# Nanobody variants against GrpE

The target is protein GrpE from Hyphomicrobiales: MTDKDGQKEFSEAADNAGSKPGEPRVSKPYIMPDDPEETPSEALVKEAADAKDKMLRTLAEMENLRKRTQREVADARAYGIAGFARDILEIADNLQRALDAVPAEDRATADAGLTALIEGVELTERSLHRSLEKNGVKKFDPMGEKFDPNVHQAMYEVPDNSVAPGTVVQVIQTGYMIGERMLRPALVGVSKNEPKSAS

The starting nanobody, numbered sequentially along its chain: QVQLVESGGGLVQAGGSLRLSCAASGFTVSYNIMGWYRQAPGKQRELVAAISTGNLIIYADFVKGRFTISRGNAKNTVYLQMNSLSVEDTAVYYCATWGSFGDDEPFKQYWGQGTQVTVSS

This is the structural model for those sequences.
């Protein structure tokens, strides 16, 4: 029970910062007495300080749990669609395959019907990628970049002395990211130094 | 379940020809990247040829126009026609693909068991 308004010096158990202990006042003519036995009021002050320390530790632990929980919820929202998005990548690939079936020279001479079909497929591809990007799924094409085994998978090495070794010199399949995670690696050919003996 | 089964290997004289086949199940060959690799004794496995989902075909430099990769979509099969074989072509030949073919499966590479090609001089 907190004392009534006529507080004693000890009514603030948390505010009674301990007397300065551990004080060797060597040059002082006065030496601190040995610590007397604790009075009931001093025991209560120590208990209040211990409880405050435990409370602060508990609050820190709760804040760490809250931060971890917030991160886990954010991750679940950002990445919860990864499996579905991975399945959708096949559709994106097939749209590109359909467009690649008509070479640019054949496109230039296409009749109105074929032109309309090509344009419809292109619109569909753009719409699909917009929807993927709205959900954090982005295509990447690493042509000319340094090989990165975290997001690229090398299919083979290409002798190419015109670039630094370990450069992506061919992209067989583009990759996709979901947020900062890899959804699908790019499949690439990677440069290497050509051996000097061409034979 | 993804399976790749190679066939068509065997013993052939130098200058001869072989046609390798890779029968696929658990996925559609025409919608996936397919590759042929080979591994000679004491050497690392190396790409021989690959065919993308589009019209891109890749051959290793050592092929020098001797081999042709193709698809047989009706049979869900990929082929490697090998002509003008030399002793240096002696290896186990593997069919490969890349993908995520099951629910929540990661993207990974799949291999067949391989077929032995031996070229005698």
């Amino acid at each position: 029970m907190t004392d009534k308004d006529g507080q004693k010096e000890f009514s603030e158990a948390a505010d009674n910062a301990g007397s300065k202990p551990g004080e060797p006042r060597v040059s002082k003519p006065y030496i601190m007495p040995d610590d007397p036995e604790e009075t009931p009021s001093e025991a209560l002050v120590k208990e209040a300080a211990d409880a405050k320390d435990k409370m602060l530790r508990t609050l820190a632990e709760m804040e760490n749990l809250r931060k971890r929980t917030q991160r886990e919820v954010a991750d679940a929202r950002a990445y919860g669609i990864a499996g579905f998005a991975r399945d959708i990548l096949e559709i994106a690939d097939n749209l590109q395959r359909a467009l690649d079936a008509v070479p640019a020279e054949d496109r230039a001479t296409a009749d109105a019907g074929l032109t309309a079909l090509i344009e419809g497929v292109e619109l569909t591809e753009r719409s699909l990628h917009r929807s993927l990007e709205k959900n954090g799924v982005k295509k990447f094409d690493p042509m000319g970049e340094k090989f990165d085994p975290n997001v690229h998978q090398a299919m083979y090495e290409v002798p190419d002395n015109s670039v630094a070794p370990g450069t992506v010199v061919q992209v067989i399949q583009t990759g996709y990211m979901i947020g900062e995670r890899m959804l699908r690696p790019a499949l690439v050919g990677v440069s290497k130094n050509e051996p000097k003996s061409a034979s | 379940q993804v399976q790749l089964v190679e066939s068509g290997g065997g013993l052939v004289q130098a200058g001869g020809s072989l046609r390798l086949s890779c029968a696929a199940s658990g996925f559609t060959v025409s919608y996936n990247i397919m590759g042929w690799y080979r591994q000679a004794p004491g050497k690392q496995r190396e790409l021989v040829a690959a065919i993308s989902t589009g019209n891109l075909i890749i051959y290793a430099d050592f092929v020098k126009g001797r081999f042709t990769i193709s698809r047989g979509n009706a049979k869900n099969t990929v082929y490697l026609q090998m002509n003008s074989l030399s002793v240096e072509d002696t290896a186990v030949y593997y069919c490969a693909t890349w993908g995520s073919f099951g629910d929540d499966e990661p993207f990974k590479q799949y291999w067949g068991q391989g077929t032995q090609v031996t070229v005698s001089s």

Nothing here has been assayed: all structures and effects on binding are a model's predictions.

## 1. E105→D

E105, in the binder's CDR3, only grazes target R86. On this prediction, E105→D would make binding much weaker, so the starting sequence remains the working design. The mutant cannot be placed reliably on the target. Aspartate keeps the charge on a shorter side chain, and so faint a contact does not explain the loss.

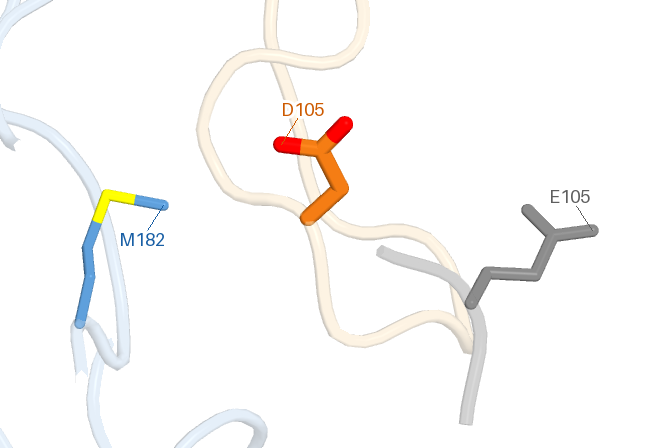
E105→D overlaid on the earlier pose near target M182, with the old side chain gray, the new one orange and the target's residues blue. Only one of the repeated predictions is pictured each time, with dashes for its possible hydrogen bonds; a bond that most other predictions lack is treated as absent in the text.

## 2. I33→L

CDR1 residue I33 rests against target I172 and Q173. The computed verdict on I33→L is a loss, and isoleucine stays. No dependable binding pose emerges. Leucine is the same size but branches farther from the backbone, so shape probably matters here.

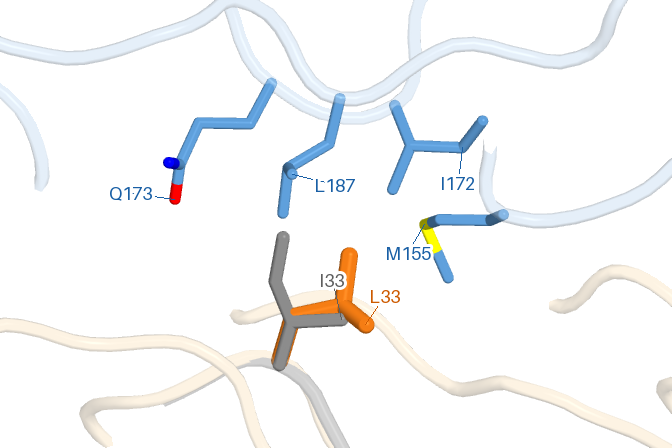
I33→L overlaid on the earlier pose, among target M155, I172, Q173 and L187.

## 3. D104→S

D104 in CDR3 brushes target G83. D104→S is predicted to disfavor binding and is dropped. The model is unsure where this mutant sits, and the marginal original contact offers little explanation.

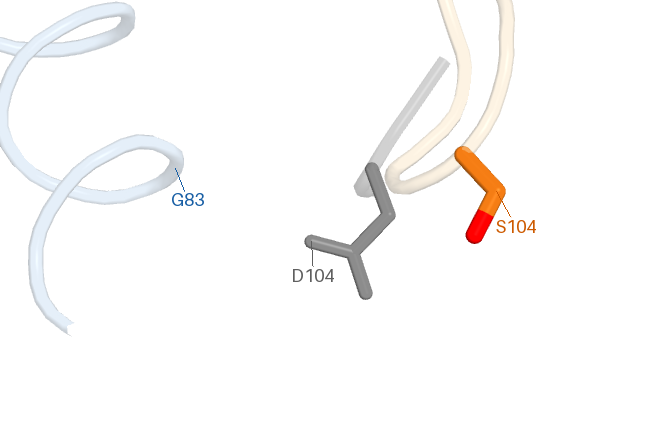
D104→S beside target G83.

## 4. L56→Y and W98→S

Binder L56, in CDR2, lies against target I172, while W98, in CDR3, covers target M155 and L187. With L56→Y and W98→S, the binder is expected to grip far worse, and neither is kept. Its placement becomes uncertain. Losing the large indole ring plausibly uncovers a hydrophobic patch, but the two effects cannot be separated.

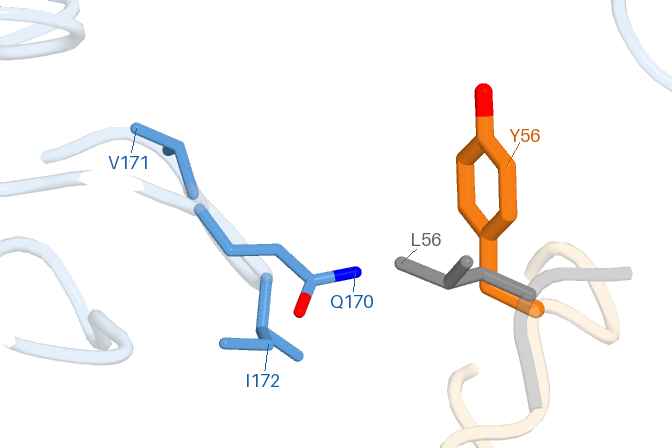
L56→Y overlaid on the earlier pose, beside target Q170, V171 and I172.

## 5. G54→Q and W98→L

G54 in CDR2 just reaches target R97, and binder W98 lies over target M155 and L187. Modelling G54→Q with W98→L suggests much poorer binding, so both are discarded. No convincing complex results. Leucine may be too small to stand in for tryptophan, although the glutamine could also contribute.

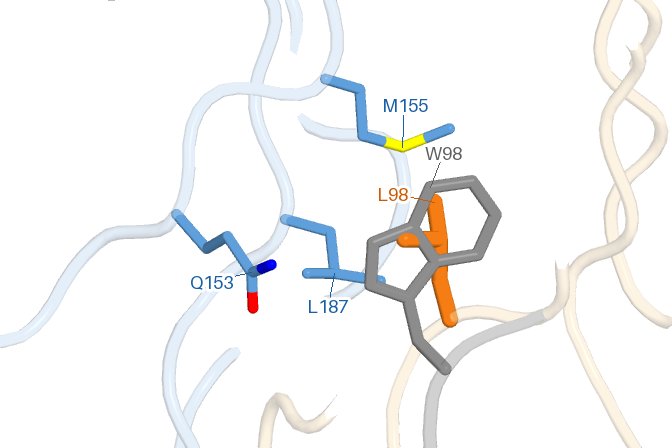
W98→L overlaid on the earlier pose, with target Q153, M155 and L187.

## 6. S30→N and L56→K

S30 in CDR1 makes glancing contact with target R97, and binder L56 leans on target I172. Versus the working design, the mutant with S30→N and L56→K binds better in the model, and both mutations carry forward.

Binder N30 hydrogen-bonds to target R97 through both backbone and side chain, while binder K56 has no consistent partner. The new bonds are the likelier source of the gain, though neither mutation is tested alone.

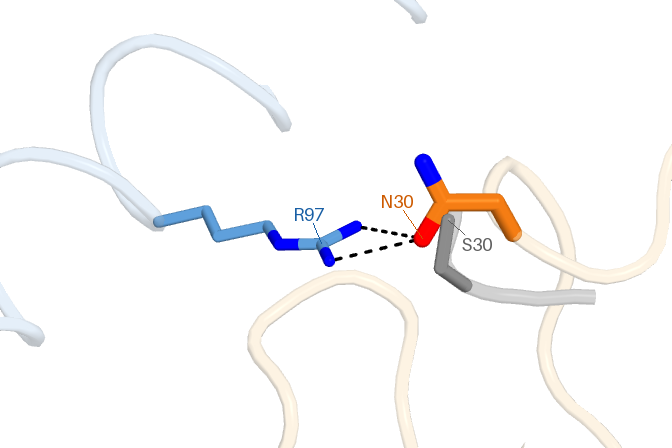
S30→N beside target R97.

## 7. Y31→T

Y31 in CDR1 sits against target E90. On this prediction, Y31→T would leave binding about the same, so tyrosine stays. Threonine keeps the contact and adds a hydrogen bond to target E90, which may only make up for the lost ring.

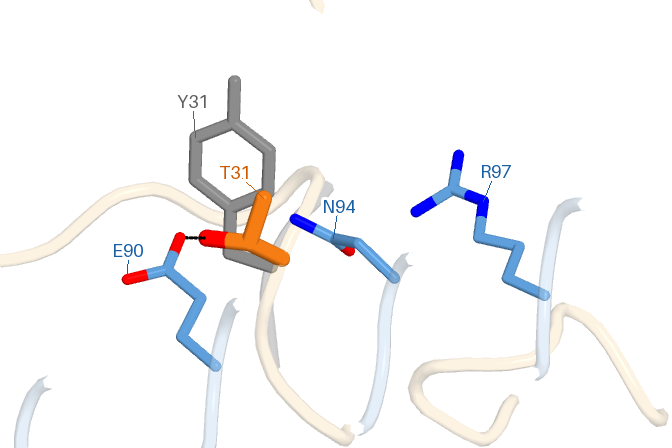
Y31→T with target E90, N94 and R97.

## 8. Y31→F and I33→A

In the working design, Y31 meets target E90, and I33 nestles among target M155, I172 and L187. The computed verdict on Y31→F with I33→A is neutral, and the pair is not adopted.

Binder F31 touches target E90 and N94, while A33 scarcely reaches target Q173 and L187. In CDR2, S52 gains contact with target I172, and T53 meets and hydrogen-bonds to target D93. These additions may offset the packing that alanine gives up.

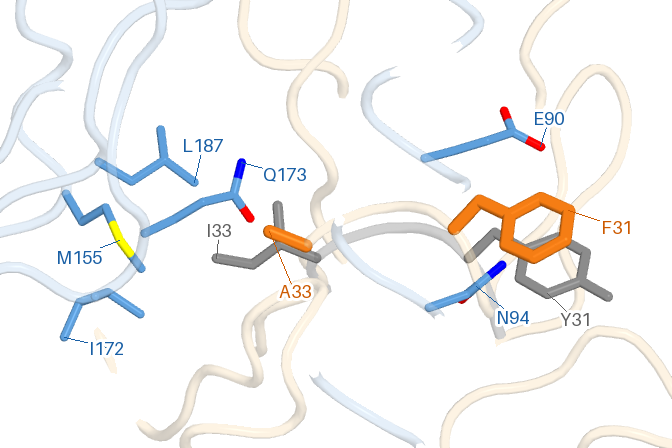
Y31→F and I33→A with target E90, N94, M155, I172, Q173 and L187.

## 9. W98→T

Binder W98 spans target M155 and L187. W98→T is predicted to disfavor binding, so tryptophan is retained.

Threonine keeps target L187 and hydrogen-bonds to target Q153, but loses M155. Binder T53 and K56 gain hydrogen bonds to target D93 and the V171 backbone, respectively. Meanwhile, binder N30 loses a bond to target R97, and binder F107 parts from target L187. The new polar contacts apparently cannot replace broad hydrophobic cover.

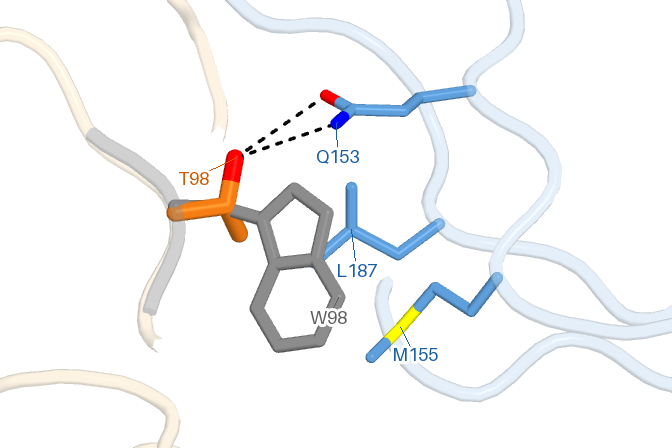
W98→T with target Q153, M155 and L187.

## 10. Y31→E

Binder Y31 rests on target E90. With Y31→E, the binder is expected to hold the target far less well, and the mutation is rejected. The model settles on no reliable arrangement. Repulsion from target E90 is a likely cause, since uncharged threonine and phenylalanine appear tolerated.

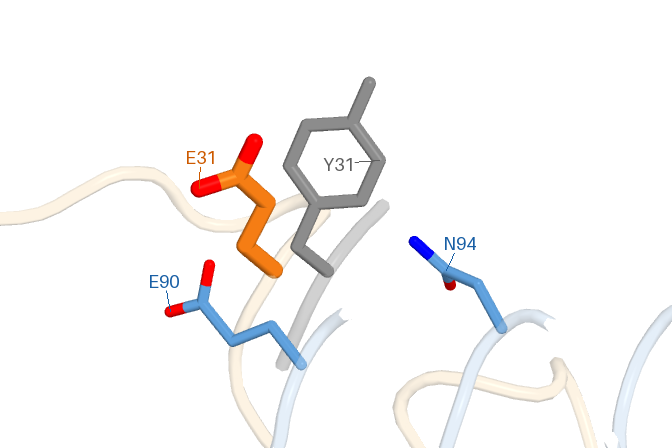
Y31→E overlaid on the earlier pose, near target E90 and N94.

## 11. I33→V

Binder I33 contacts target M155, I172 and L187. Modelling I33→V suggests better binding, and valine enters the working design. It keeps those partners and adds target Q173. Valine is smaller but still branches at the β-carbon, which may let it sit more snugly than isoleucine or leucine.

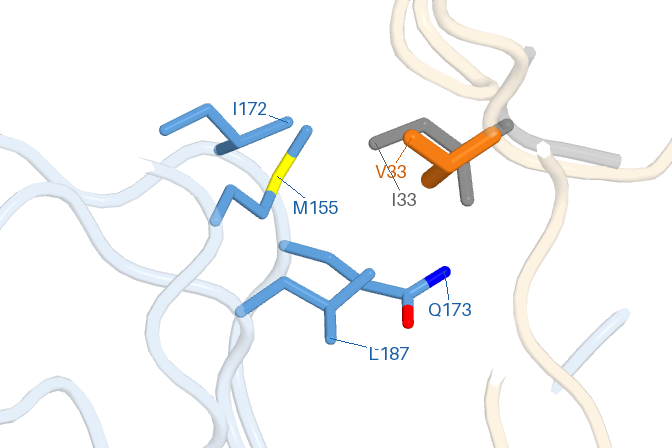
I33→V among target M155, I172, Q173 and L187.

## 12. V33→T

Binder V33 fits against target M155, I172, Q173 and L187. Versus the working design, V33→T is predicted to bind about equally well, and valine stays. The similarly shaped threonine hydrogen-bonds to target Q173 and still touches L187, seemingly an even trade for the lost hydrophobic packing.

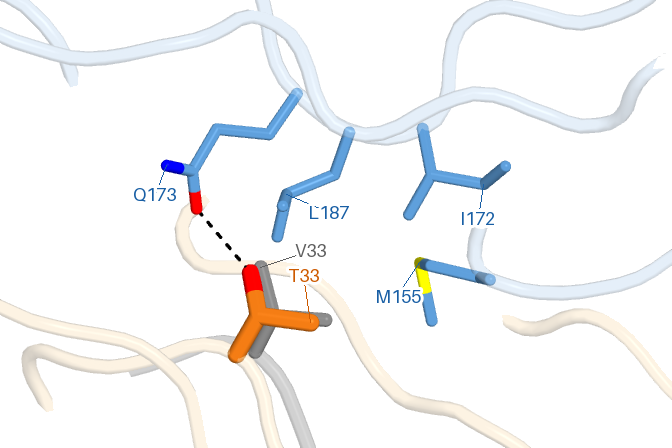
V33→T among target M155, I172, Q173 and L187.

## 13. D104→G

Binder D104 now has no lasting contact with the target. On this prediction, D104→G would make little difference, and it is not kept. Glycine finds no partner either, which fits a neutral result. The contacts do not explain why serine fares worse in the starting background.

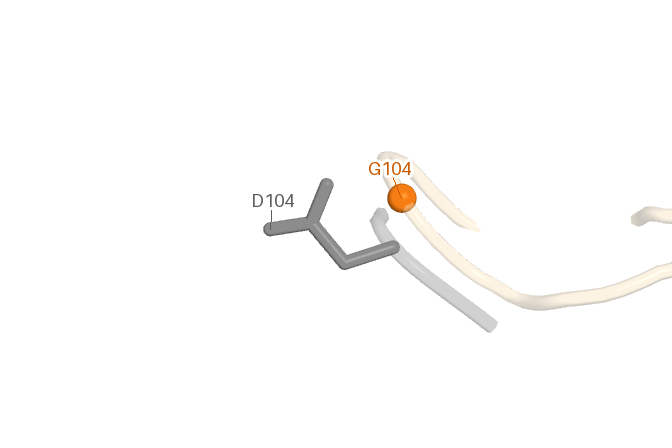
D104→G, with no target residue close enough to draw.

## 14. S52→R

S52 in CDR2 abuts target I172. The computed verdict on S52→R is a loss, so serine remains. Arginine still touches target I172 and adds a hydrogen bond to its backbone, so the contacts alone do not account for the result. Fitting a long, charged side chain beside a hydrophobic residue may be costly.

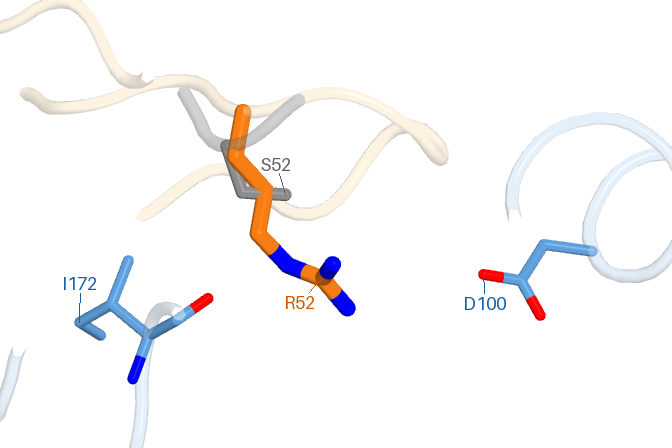
S52→R with target D100 and I172.

## 15. G54→T

Binder G54 only skims target R97. G54→T is predicted to favor binding and joins the working design.

Threonine lies against target Q96 and R97. Its neighbors also engage: binder T53 touches and hydrogen-bonds to target D93, and binder N55 meets target R97. Replacing a flexible glycine may steady CDR2 against this helix while adding contact surface.

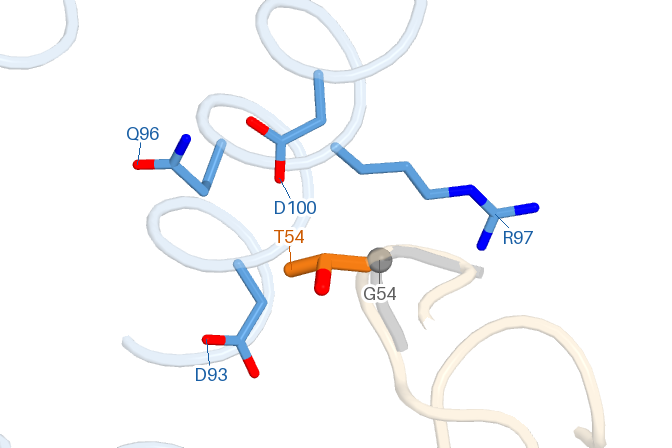
G54→T with target D93, Q96, R97 and D100.

## 16. Y31→T

Y31→T returns in a binder that now carries V33 and T54, with Y31 still against target E90. With this mutation, the modelled grip is about the same, and tyrosine again stays. Threonine touches and hydrogen-bonds to target E90 as before, perhaps gaining little because water can supply a similar bond.

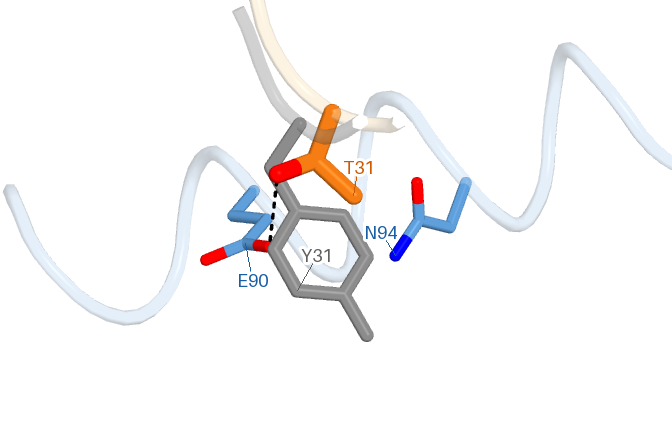
Y31→T with target E90 and N94.

## 17. T54→K and F107→L

Binder T54 contacts target Q96 and R97, while F107 in CDR3 lies across target R184, P185 and L187. Modelling T54→K with F107→L suggests much poorer binding, and neither is retained. The mutant has no trustworthy pose. Lysine may repel target R97, and leucine may cover less than the ring does, but either mutation could be responsible.

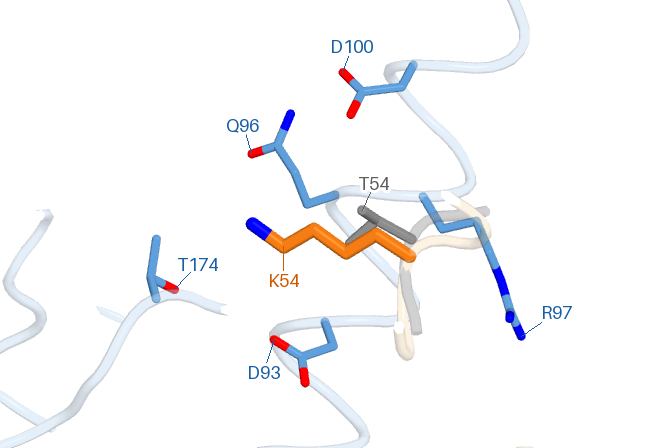
T54→K overlaid on the earlier pose, with target D93, Q96, R97, D100 and T174.

## The final design

The best design is mutant 15, which carries S30→N, I33→V, G54→T and L56→K. It has a confidently modelled interface and is predicted to bind far better than the start.

Its sequence: QVQLVESGGGLVQAGGSLRLSCAASGFTVNYNVMGWYRQAPGKQRELVAAISTTNKIIYADFVKGRFTISRGNAKNTVYLQMNSLSVEDTAVYYCATWGSFGDDEPFKQYWGQGTQVTVSS

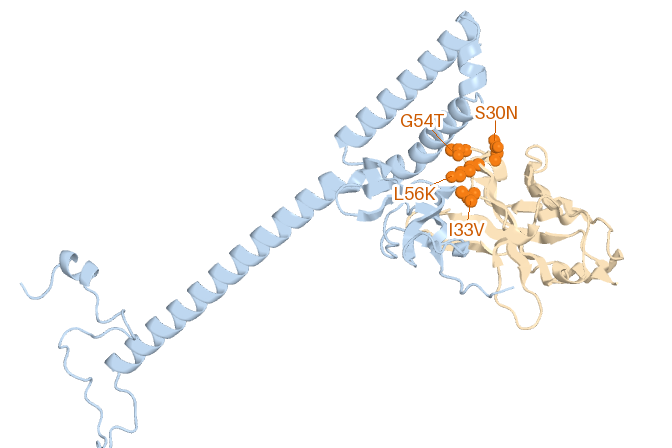
The whole final complex, with the target pale blue, the binder pale orange and side chains that differ from the start as orange spheres.

## What this target wants from a binder

The predictions favor hydrophobic cover over target M155, I172 and L187. That means a large aromatic at binder position 98 and a small β-branched residue, valine or threonine, at 33. Binder F107 extends the cover to target R184 and P185, though it is never varied alone. Binder Y37 bonds to the target M155 backbone, and binder L47 and I58 rest on target Y156, but all three are untested.

Along the target helix from E90 to R97, the predictions favor compact, uncharged polar side chains: threonine at binder position 54 and probably asparagine at 30. Binder position 31 accepts either an aromatic ring or threonine.

In the binder, they argue against glutamate at 31, leucine at 33, arginine at 52 and smaller residues at 98. E105→D and D104→S are also disfavored, for unclear reasons. An extra hydrogen bond does not by itself improve predicted binding, particularly when it comes at the expense of packing.